The target is peptide deformylase from a Patescibacteria bacterium, possibly a single domain of the full protein.

Target sequence: MRQLIKLPNDLLRQKSKPVGVIDSAVKELAEEMIEFILQRQDVKIKPVGLSAIQLGEPVRMFAFVANPEAGRGVSIDTNIIINPELVYMKGTRRVTEACLSVPGKTFELKRAKIVKVRGLTLDGQLRSFRGRDFMAQVFQHEYDHLEGILVDQRSKEI

Starting binder sequence, the first baseline: GFVIKSERGYELYLAQVEWLIRNGAINPKDPSKSDNSDAKWAEYDRYLEERFGPDWEKIDPLKD

A model of the two together, with the target as the first chain:
Amino acid sequence: MRQLIKLPNDLLRQKSKPVGVIDSAVKELAEEMIEFILQRQDVKIKPVGLSAIQLGEPVRMFAFVANPEAGRGVSIDTNIIINPELVYMKGTRRVTEACLSVPGKTFELKRAKIVKVRGLTLDGQLRSFRGRDFMAQVFQHEYDHLEGILVDQRSKEI
Amino acid sequence: GFVIKSERGYELYLAQVEWLIRNGAINPKDPSKSDNSDAKWAEYDRYLEERFGPDWEKIDPLKD
């Protein structure tokens, strides 16, 4: 079972490498990422996004919660995006963010208001995901992790 | 690892995700050729305003 990587661990600043084959190891990692998120839904600090590098795996994959009420006995609609690309960005919002890997700190920064992400789902199909506001923040935040960029590099702590 | 600490912020996140799923923003292919995307976002804005009030955009994910 993988552990969450936190600053000052410099692994978090490493650029992640593309996934070549969606094999059993990739699928097991995806399940761990989803499980990590689901196990924390009843705490005050609720994760809604996670990148593989935060679990020590510098591969280009992130998870986000589409239906956090899904769980035991209910269909899970937590999405995994593999080899994501930010193919469209529009607008600007001033936002606040915090990150699991930068505990106890809050940041103010600018994010695109609307984004579109294109990437592979676990079944190997290429799909597009449009997000706005909080969803756009999540997509940009998790994409940055795959570039080795944390929120402290995009803003000043508040 | 994006987190939400605000109860109202989490409710807003869920409402936004629900709208995006219902309106096909997740899967399938990108219809980027559409000039009507602003009209669709007006419906999104109205939906959220009805649920959370006119200042819904000011709801903070980290503060109640």

Every structure and every change in binding described here is a computational model's prediction; none of it was observed in an experiment.

## Design 1: V3A

The first edit was V3A, in the loop at the start of the binder, and the modelled interface deteriorated. In the baseline, binder Val3 nestled against target Ile45, Lys46, Pro47, Ala98 and Leu100, and its backbone paired with that of Ala98. Alanine kept the backbone pairing but touched only Leu100 with its side chain. The likely reason is size: a methyl group was too small to cover this largely greasy patch. The baseline stayed as it was.

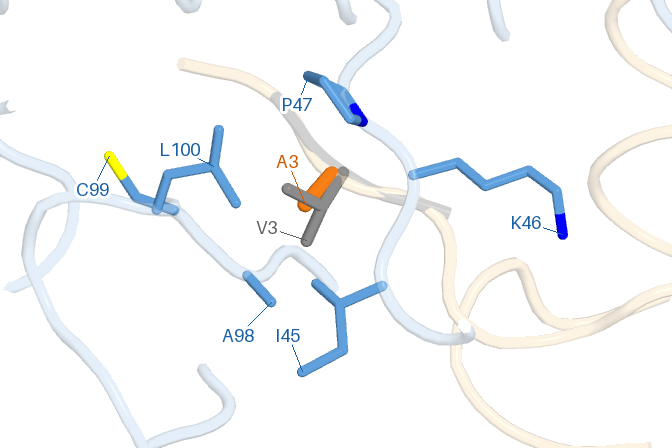
V3A, with the old side chain in gray, the new one in orange and target residues, including Ile45, Pro47, Ala98 and Leu100, in blue. The close-ups each come from a single predicted structure, whose polar contacts are dashed; the text goes by what most predictions agree on, which may be fewer bonds.

## Design 2: F2D

Next door in the same loop came F2D, and again the modelled interface deteriorated. Phe2 had lain against target Val48, Glu97, Gln137, Val138 and His141, while its backbone hydrogen-bonded to Val48, Gly49, His141 and Glu142. Asp2 preserved those backbone bonds, so the difference lay in the side chain. It lost the contact with Gln137 and set a negative charge close to target Glu97, also negative. Swapping a large aromatic ring for a small charged group probably cost both greasy contact and electrostatic comfort. The baseline did not change.

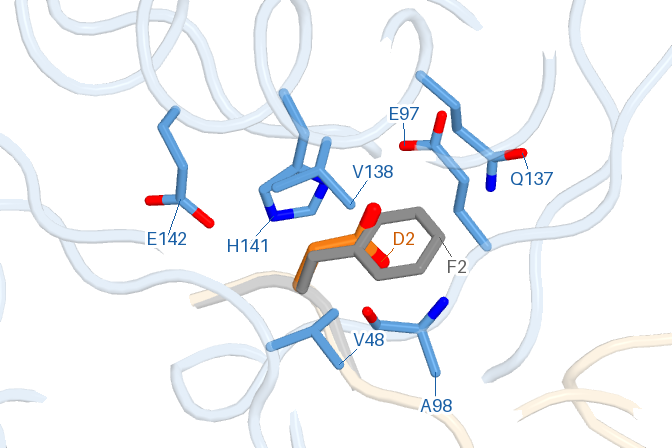
F2D, shown with target residues Val48, Glu97, Gln137, Val138 and His141.

## Design 3: V3Y

Position 3 came up again, this time as V3Y, and the modelled interface came out about level with the baseline. Tyr3 still rested on target Ile45, Ala98 and Leu100 and added Cys99. Against that, it gave up contact with Lys46 and Pro47, and the backbone pairing with Ala98 was gone. The larger side chain may have made up for what the backbone lost, which would fit the poorer result with alanine. With no gain, the baseline kept its valine.

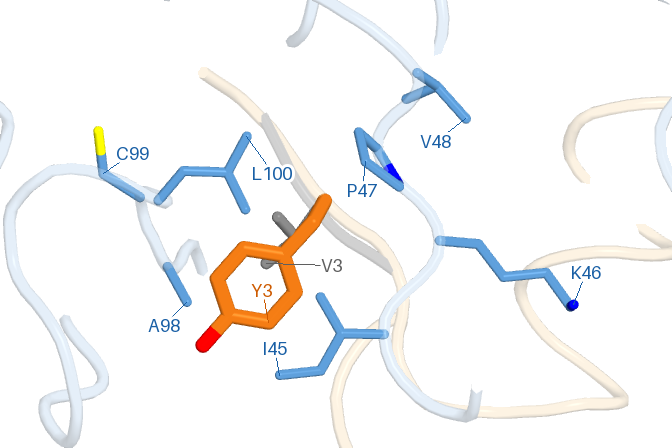
V3Y, shown with target residues Ile45, Lys46, Pro47, Ala98, Cys99 and Leu100.

## Design 4: I21V

I21V trimmed a side chain on the binder's first helix, and the modelled interface was essentially unchanged. Ile21 had leaned on target Ala66. Val21, shorter by one carbon, made only marginal contact there. Since the original contact involved just one small target residue, there was probably little to lose. The baseline carried on with isoleucine.

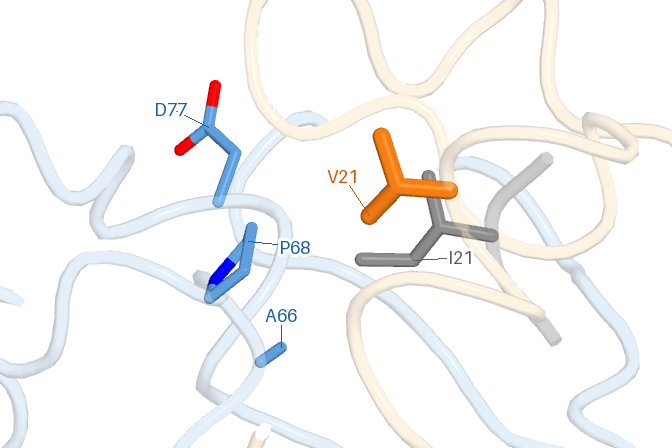
I21V, shown with target residues Ala66, Pro68 and Asp77.

## Design 5: Y13Q

Also on the first helix, Y13Q made the modelled interface deteriorate badly. Tyr13 had packed against target Val48 and Phe134, and its side chain had hydrogen-bonded to the backbone of Val65. Gln13 held on to Phe134 alone. Nearby, binder Gln16 lost its hydrogen bond to the backbone of Phe134, and Leu14 and Ile26 each dropped a contact. Glutamine is polar and has no ring, so it was probably a poor stand-in for tyrosine between greasy neighbors. The baseline kept Tyr13.

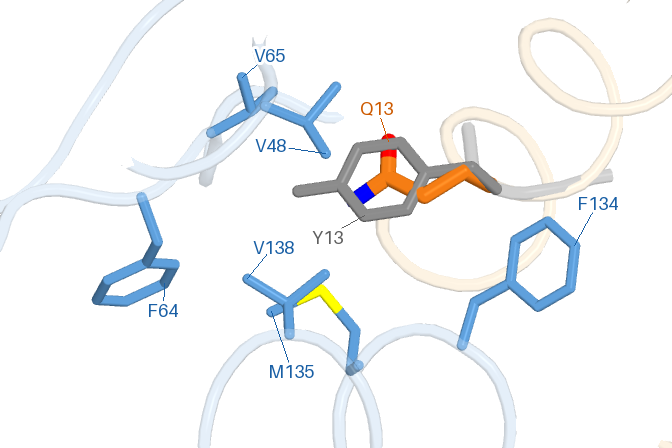
Y13Q, shown with target residues Val48, Val65, Phe134 and Met135.

## Design 6: D45Y

The edit D45Y, on the binder's second helix, left the modelled interface about where it was. Asp45 had formed a salt bridge with target Arg132. Tyr45 replaced it with a hydrogen bond and packing against the same arginine, a plausible exchange of charge for aromatic contact. There was disturbance nearby, as binder Tyr44 lost its packing on Arg132 and Asp133, and Trp41 lost Ile114. The baseline retained aspartate.

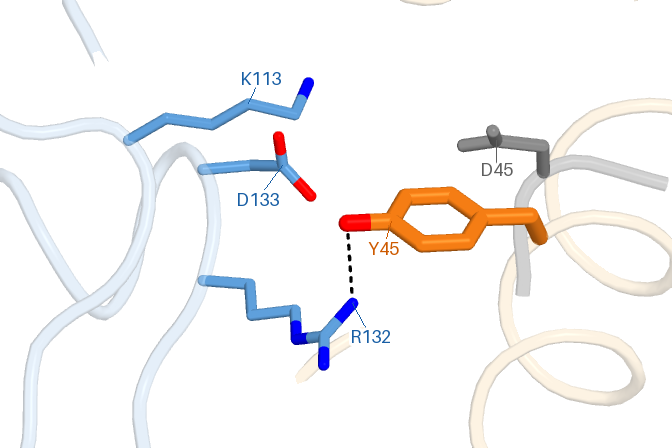
D45Y, shown with target residues Lys113, Arg132 and Asp133.

## Design 7: P28S

P28S changed the loop that follows the first helix, and the modelled interface improved. Pro28 had made only glancing contact with target Ser128. Ser28 packed against that residue and formed a backbone-to-backbone hydrogen bond with it. Proline lacks the backbone N–H that serine has, which may be why the bond appeared only after the edit. Next to it, binder Asn27 gained contact with Phe129, and Lys29 reached Arg127 despite their matching charges. P28S was carried forward into a new baseline.

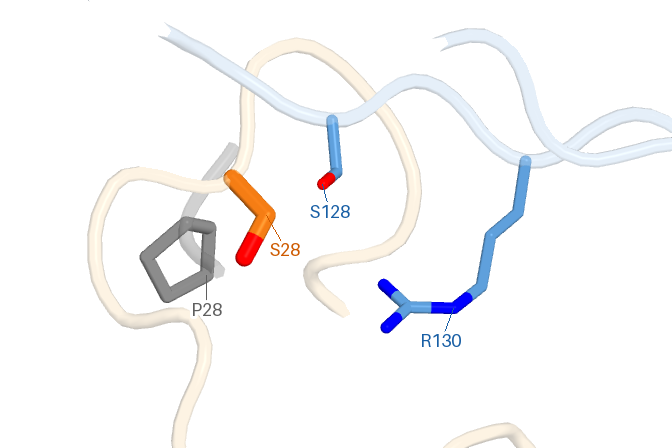
P28S, shown with target residues Ser128 and Arg130.

## Design 8: Y44K

Built on the P28S baseline, Y44K went into the second helix, and the modelled interface deteriorated badly. Tyr44 had packed on target Arg132 and Asp133 and hydrogen-bonded to Asp133. Lys44 found no lasting partner on the target. Lysine has no ring to lay on Arg132 and shares its positive charge, which probably made it unwelcome, even with Asp133 close by. Some contacts from the first helix disappeared too, including Val17 on Met135, while a few new ones formed in the loop. The baseline remained the P28S design.

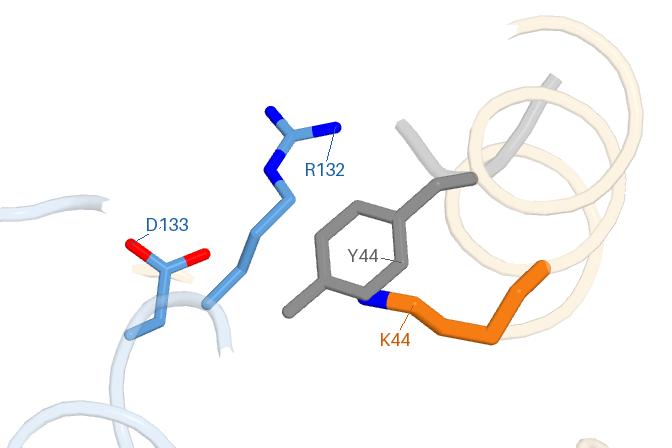
Y44K, shown with target residues Arg132 and Asp133.

## Design 9: E18P

E18P placed a proline within the first helix, and the modelled interface suffered a large deterioration. Glu18 had done little at the surface beyond brushing target Pro68, and Pro18 did not touch the target steadily at all. So slight a lost contact hardly accounts for so large a drop. A likelier cause is the helix itself: proline cannot supply the usual backbone hydrogen bond and tends to disrupt helices. Binder Tyr10, on the same helix, also lost its contact with target Val48. The baseline was untouched.

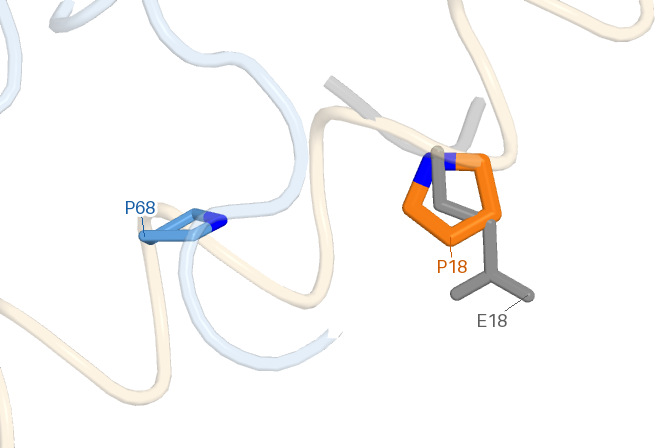
E18P, shown with target residue Pro68.

## Design 10: K33D

K33D reversed a charge in the loop between the helices, and the modelled interface improved. Lys33 had barely met target Arg130, a residue of the same charge. Asp33 formed a salt bridge with it, and the switch from like to opposite charge is the natural explanation. Neighbors also gained: the backbone of binder Ser32 hydrogen-bonded to target Lys116, Asn36 hydrogen-bonded to Tyr88, and Leu20 packed on Arg130. Ser28 gave up its side-chain packing on Ser128. K33D joined P28S in the baseline.

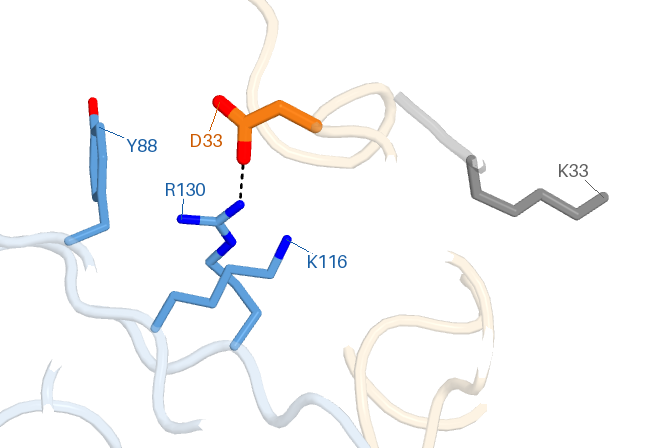
K33D, with the old binder laid onto the new pose, shown with target residues Tyr88, Lys116 and Arg130.

## Design 11: Q16W

Q16W brought a much larger side chain to the first helix, and the modelled interface deteriorated badly. Gln16 had packed on target Phe134 and hydrogen-bonded to its backbone. Trp16 touched more of the target, namely Arg132, Asp133, Phe134 and Met135, but the hydrogen bond was lost. So were contacts from binder Leu20 to Met135 and from Ile21 to Ala66. The indole was probably too bulky for the helix to keep its place. The baseline kept glutamine.

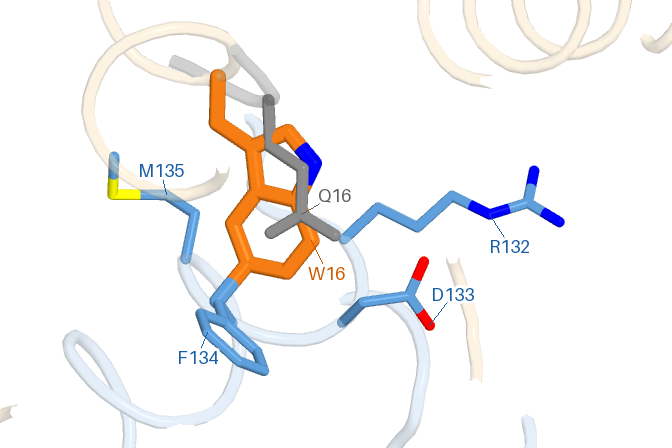
Q16W, shown with target residues Arg132, Asp133, Phe134 and Met135.

## Design 12: E7K

With E7K, near the start of the first helix, the modelled interface barely moved. Neither Glu7 nor Lys7 had a steady contact with the target, so a full reversal of charge had little to act on. Binder Asp33 did pick up a salt bridge with target Lys116, with no clear link to the edit and no evident benefit. The baseline stood.

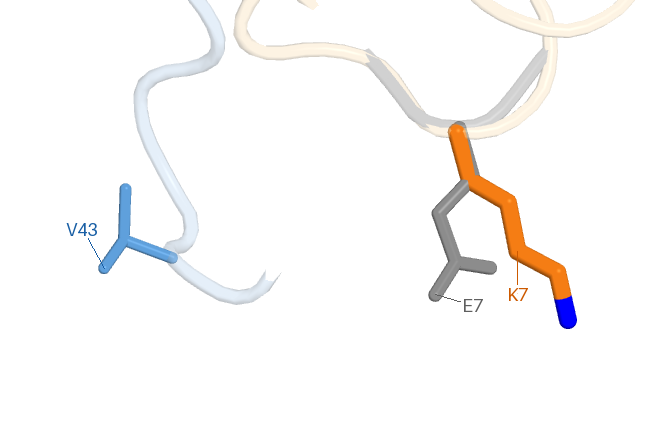
E7K, shown with target residue Val43.

## Design 13: D45Y

D45Y returned, now on the baseline carrying P28S and K33D, and this time the modelled interface deteriorated. Tyr45 again gave up the salt bridge with target Arg132, packing on it instead and hydrogen-bonding to both Arg132 and Asp133. Those local contacts look no poorer than in the earlier attempt, so they do not explain the different result. Elsewhere, binder Leu20 and Ala25 lost packing on Arg130, which may have contributed. Aspartate stayed in the baseline.

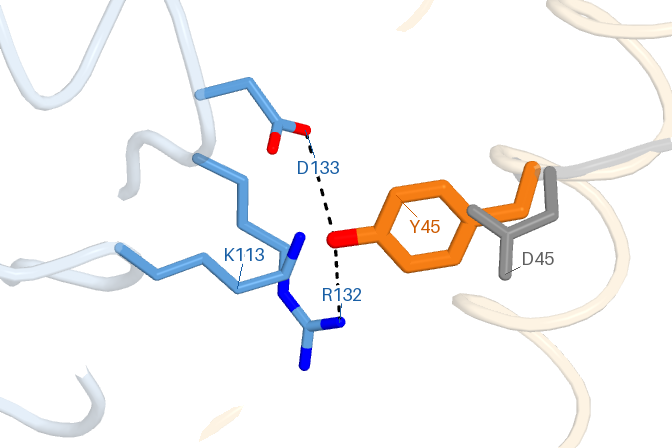
D45Y on the later baseline, shown with target residues Lys113, Arg132 and Asp133.

## Design 14: G1S

At the very first residue, G1S left the modelled interface roughly level. The backbone of Gly1 had hydrogen-bonded to target Gln54, Leu100, Glu142 and His145. Ser1 kept some of these bonds, lost the one to Glu142, and used its side chain to bond with Gln54 and the backbone of Leu100. Losses and gains seem to have roughly cancelled. Glycine remained in the baseline.

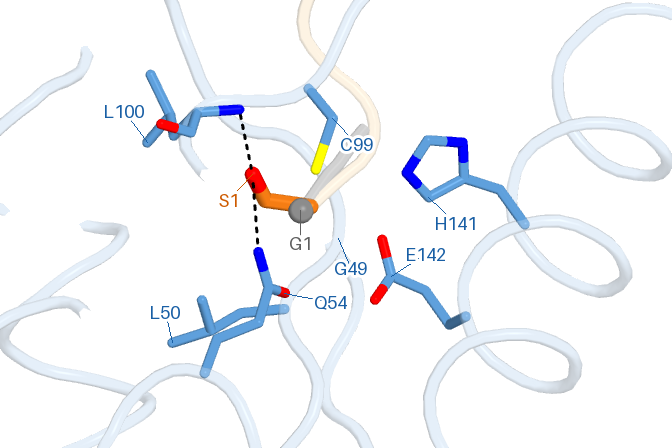
G1S, shown with target residues Leu50, Gln54, Leu100, His141 and Glu142.

## Design 15: N36F

N36F, in the loop before the second helix, also produced no real change in the modelled interface. Asn36 had hydrogen-bonded to target Tyr88 and packed on both Tyr88 and Arg130. Phe36 kept only Arg130, although binder Asp35 moved into contact with Tyr88. The ring's added surface may have offset the lost hydrogen bond. The baseline kept asparagine.

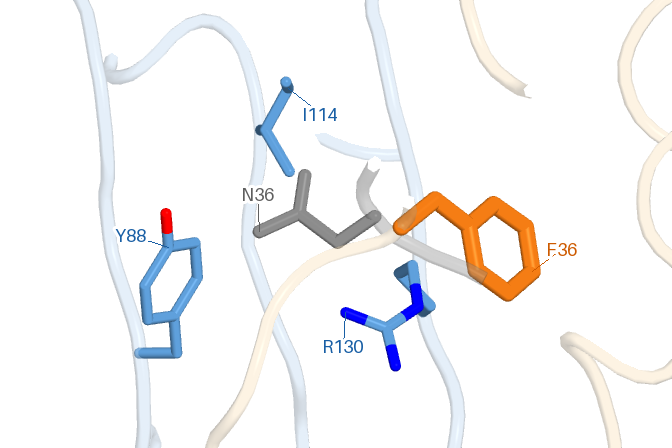
N36F, shown with target residues Tyr88, Ile114 and Arg130.

## Design 16: I4F

I4F enlarged a greasy side chain in the opening loop, and the modelled interface held steady. Ile4 had packed on target Val48 while its backbone paired with Lys46. Phe4 did both and also reached Phe134. That extra contact brought no predicted gain, and the contacts do not show why. Isoleucine stayed.

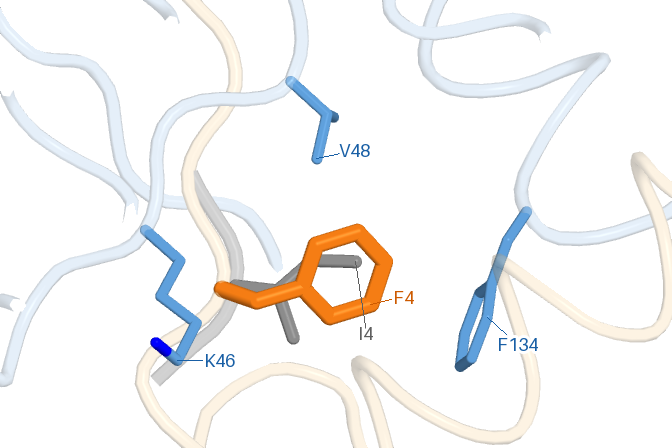
I4F, shown with target residues Lys46, Val48 and Phe134.

## The final design

The overall best was the starting binder with P28S + K33D, and its modelled interface was far better than the one it started from.

Final binder sequence: GFVIKSERGYELYLAQVEWLIRNGAINSKDPSDSDNSDAKWAEYDRYLEERFGPDWEKIDPLKD

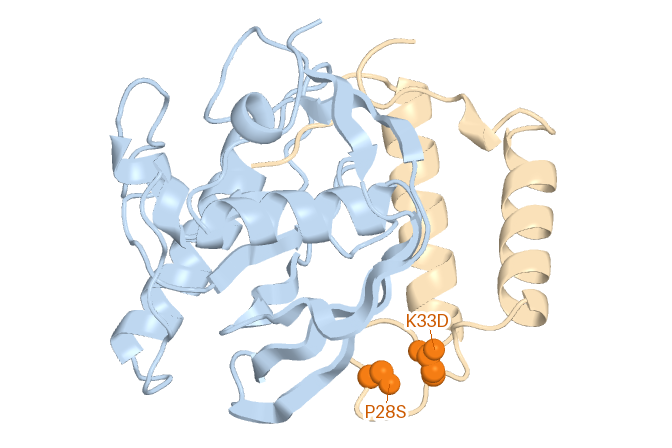
The whole final complex, with the target in pale blue, the binder in pale orange and the side chains that differ from the start as orange spheres.

## What this target wants from a binder

The predictions favor an opening loop that pairs its backbone with the target and fills the surface with greasy side chains. Position 3 needs more bulk than alanine, with valine and tyrosine about equal. Position 2 favors phenylalanine over aspartate, which sits poorly beside Glu97. Positions 1 and 4 tolerated the single changes tried.

On the first helix, Tyr13 and Gln16 look most demanding: each combines packing with a hydrogen bond to the target's backbone, and neither replacement kept both. Position 21 can lose a little bulk. Proline is best kept out of position 18.

Around target Arg130 and Arg132, the predictions favor negative or aromatic side chains. Asp33 suits Arg130, and Tyr44 suits Arg132 and Asp133, where lysine failed. Asp45 is the safer choice over tyrosine, which was neutral once and worse once. At position 28, serine is preferred to proline, probably for its backbone bond to Ser128.

Above all, avoid lone positive charges facing these arginines, polar swaps in greasy spots, and extra bulk that costs a well-placed hydrogen bond.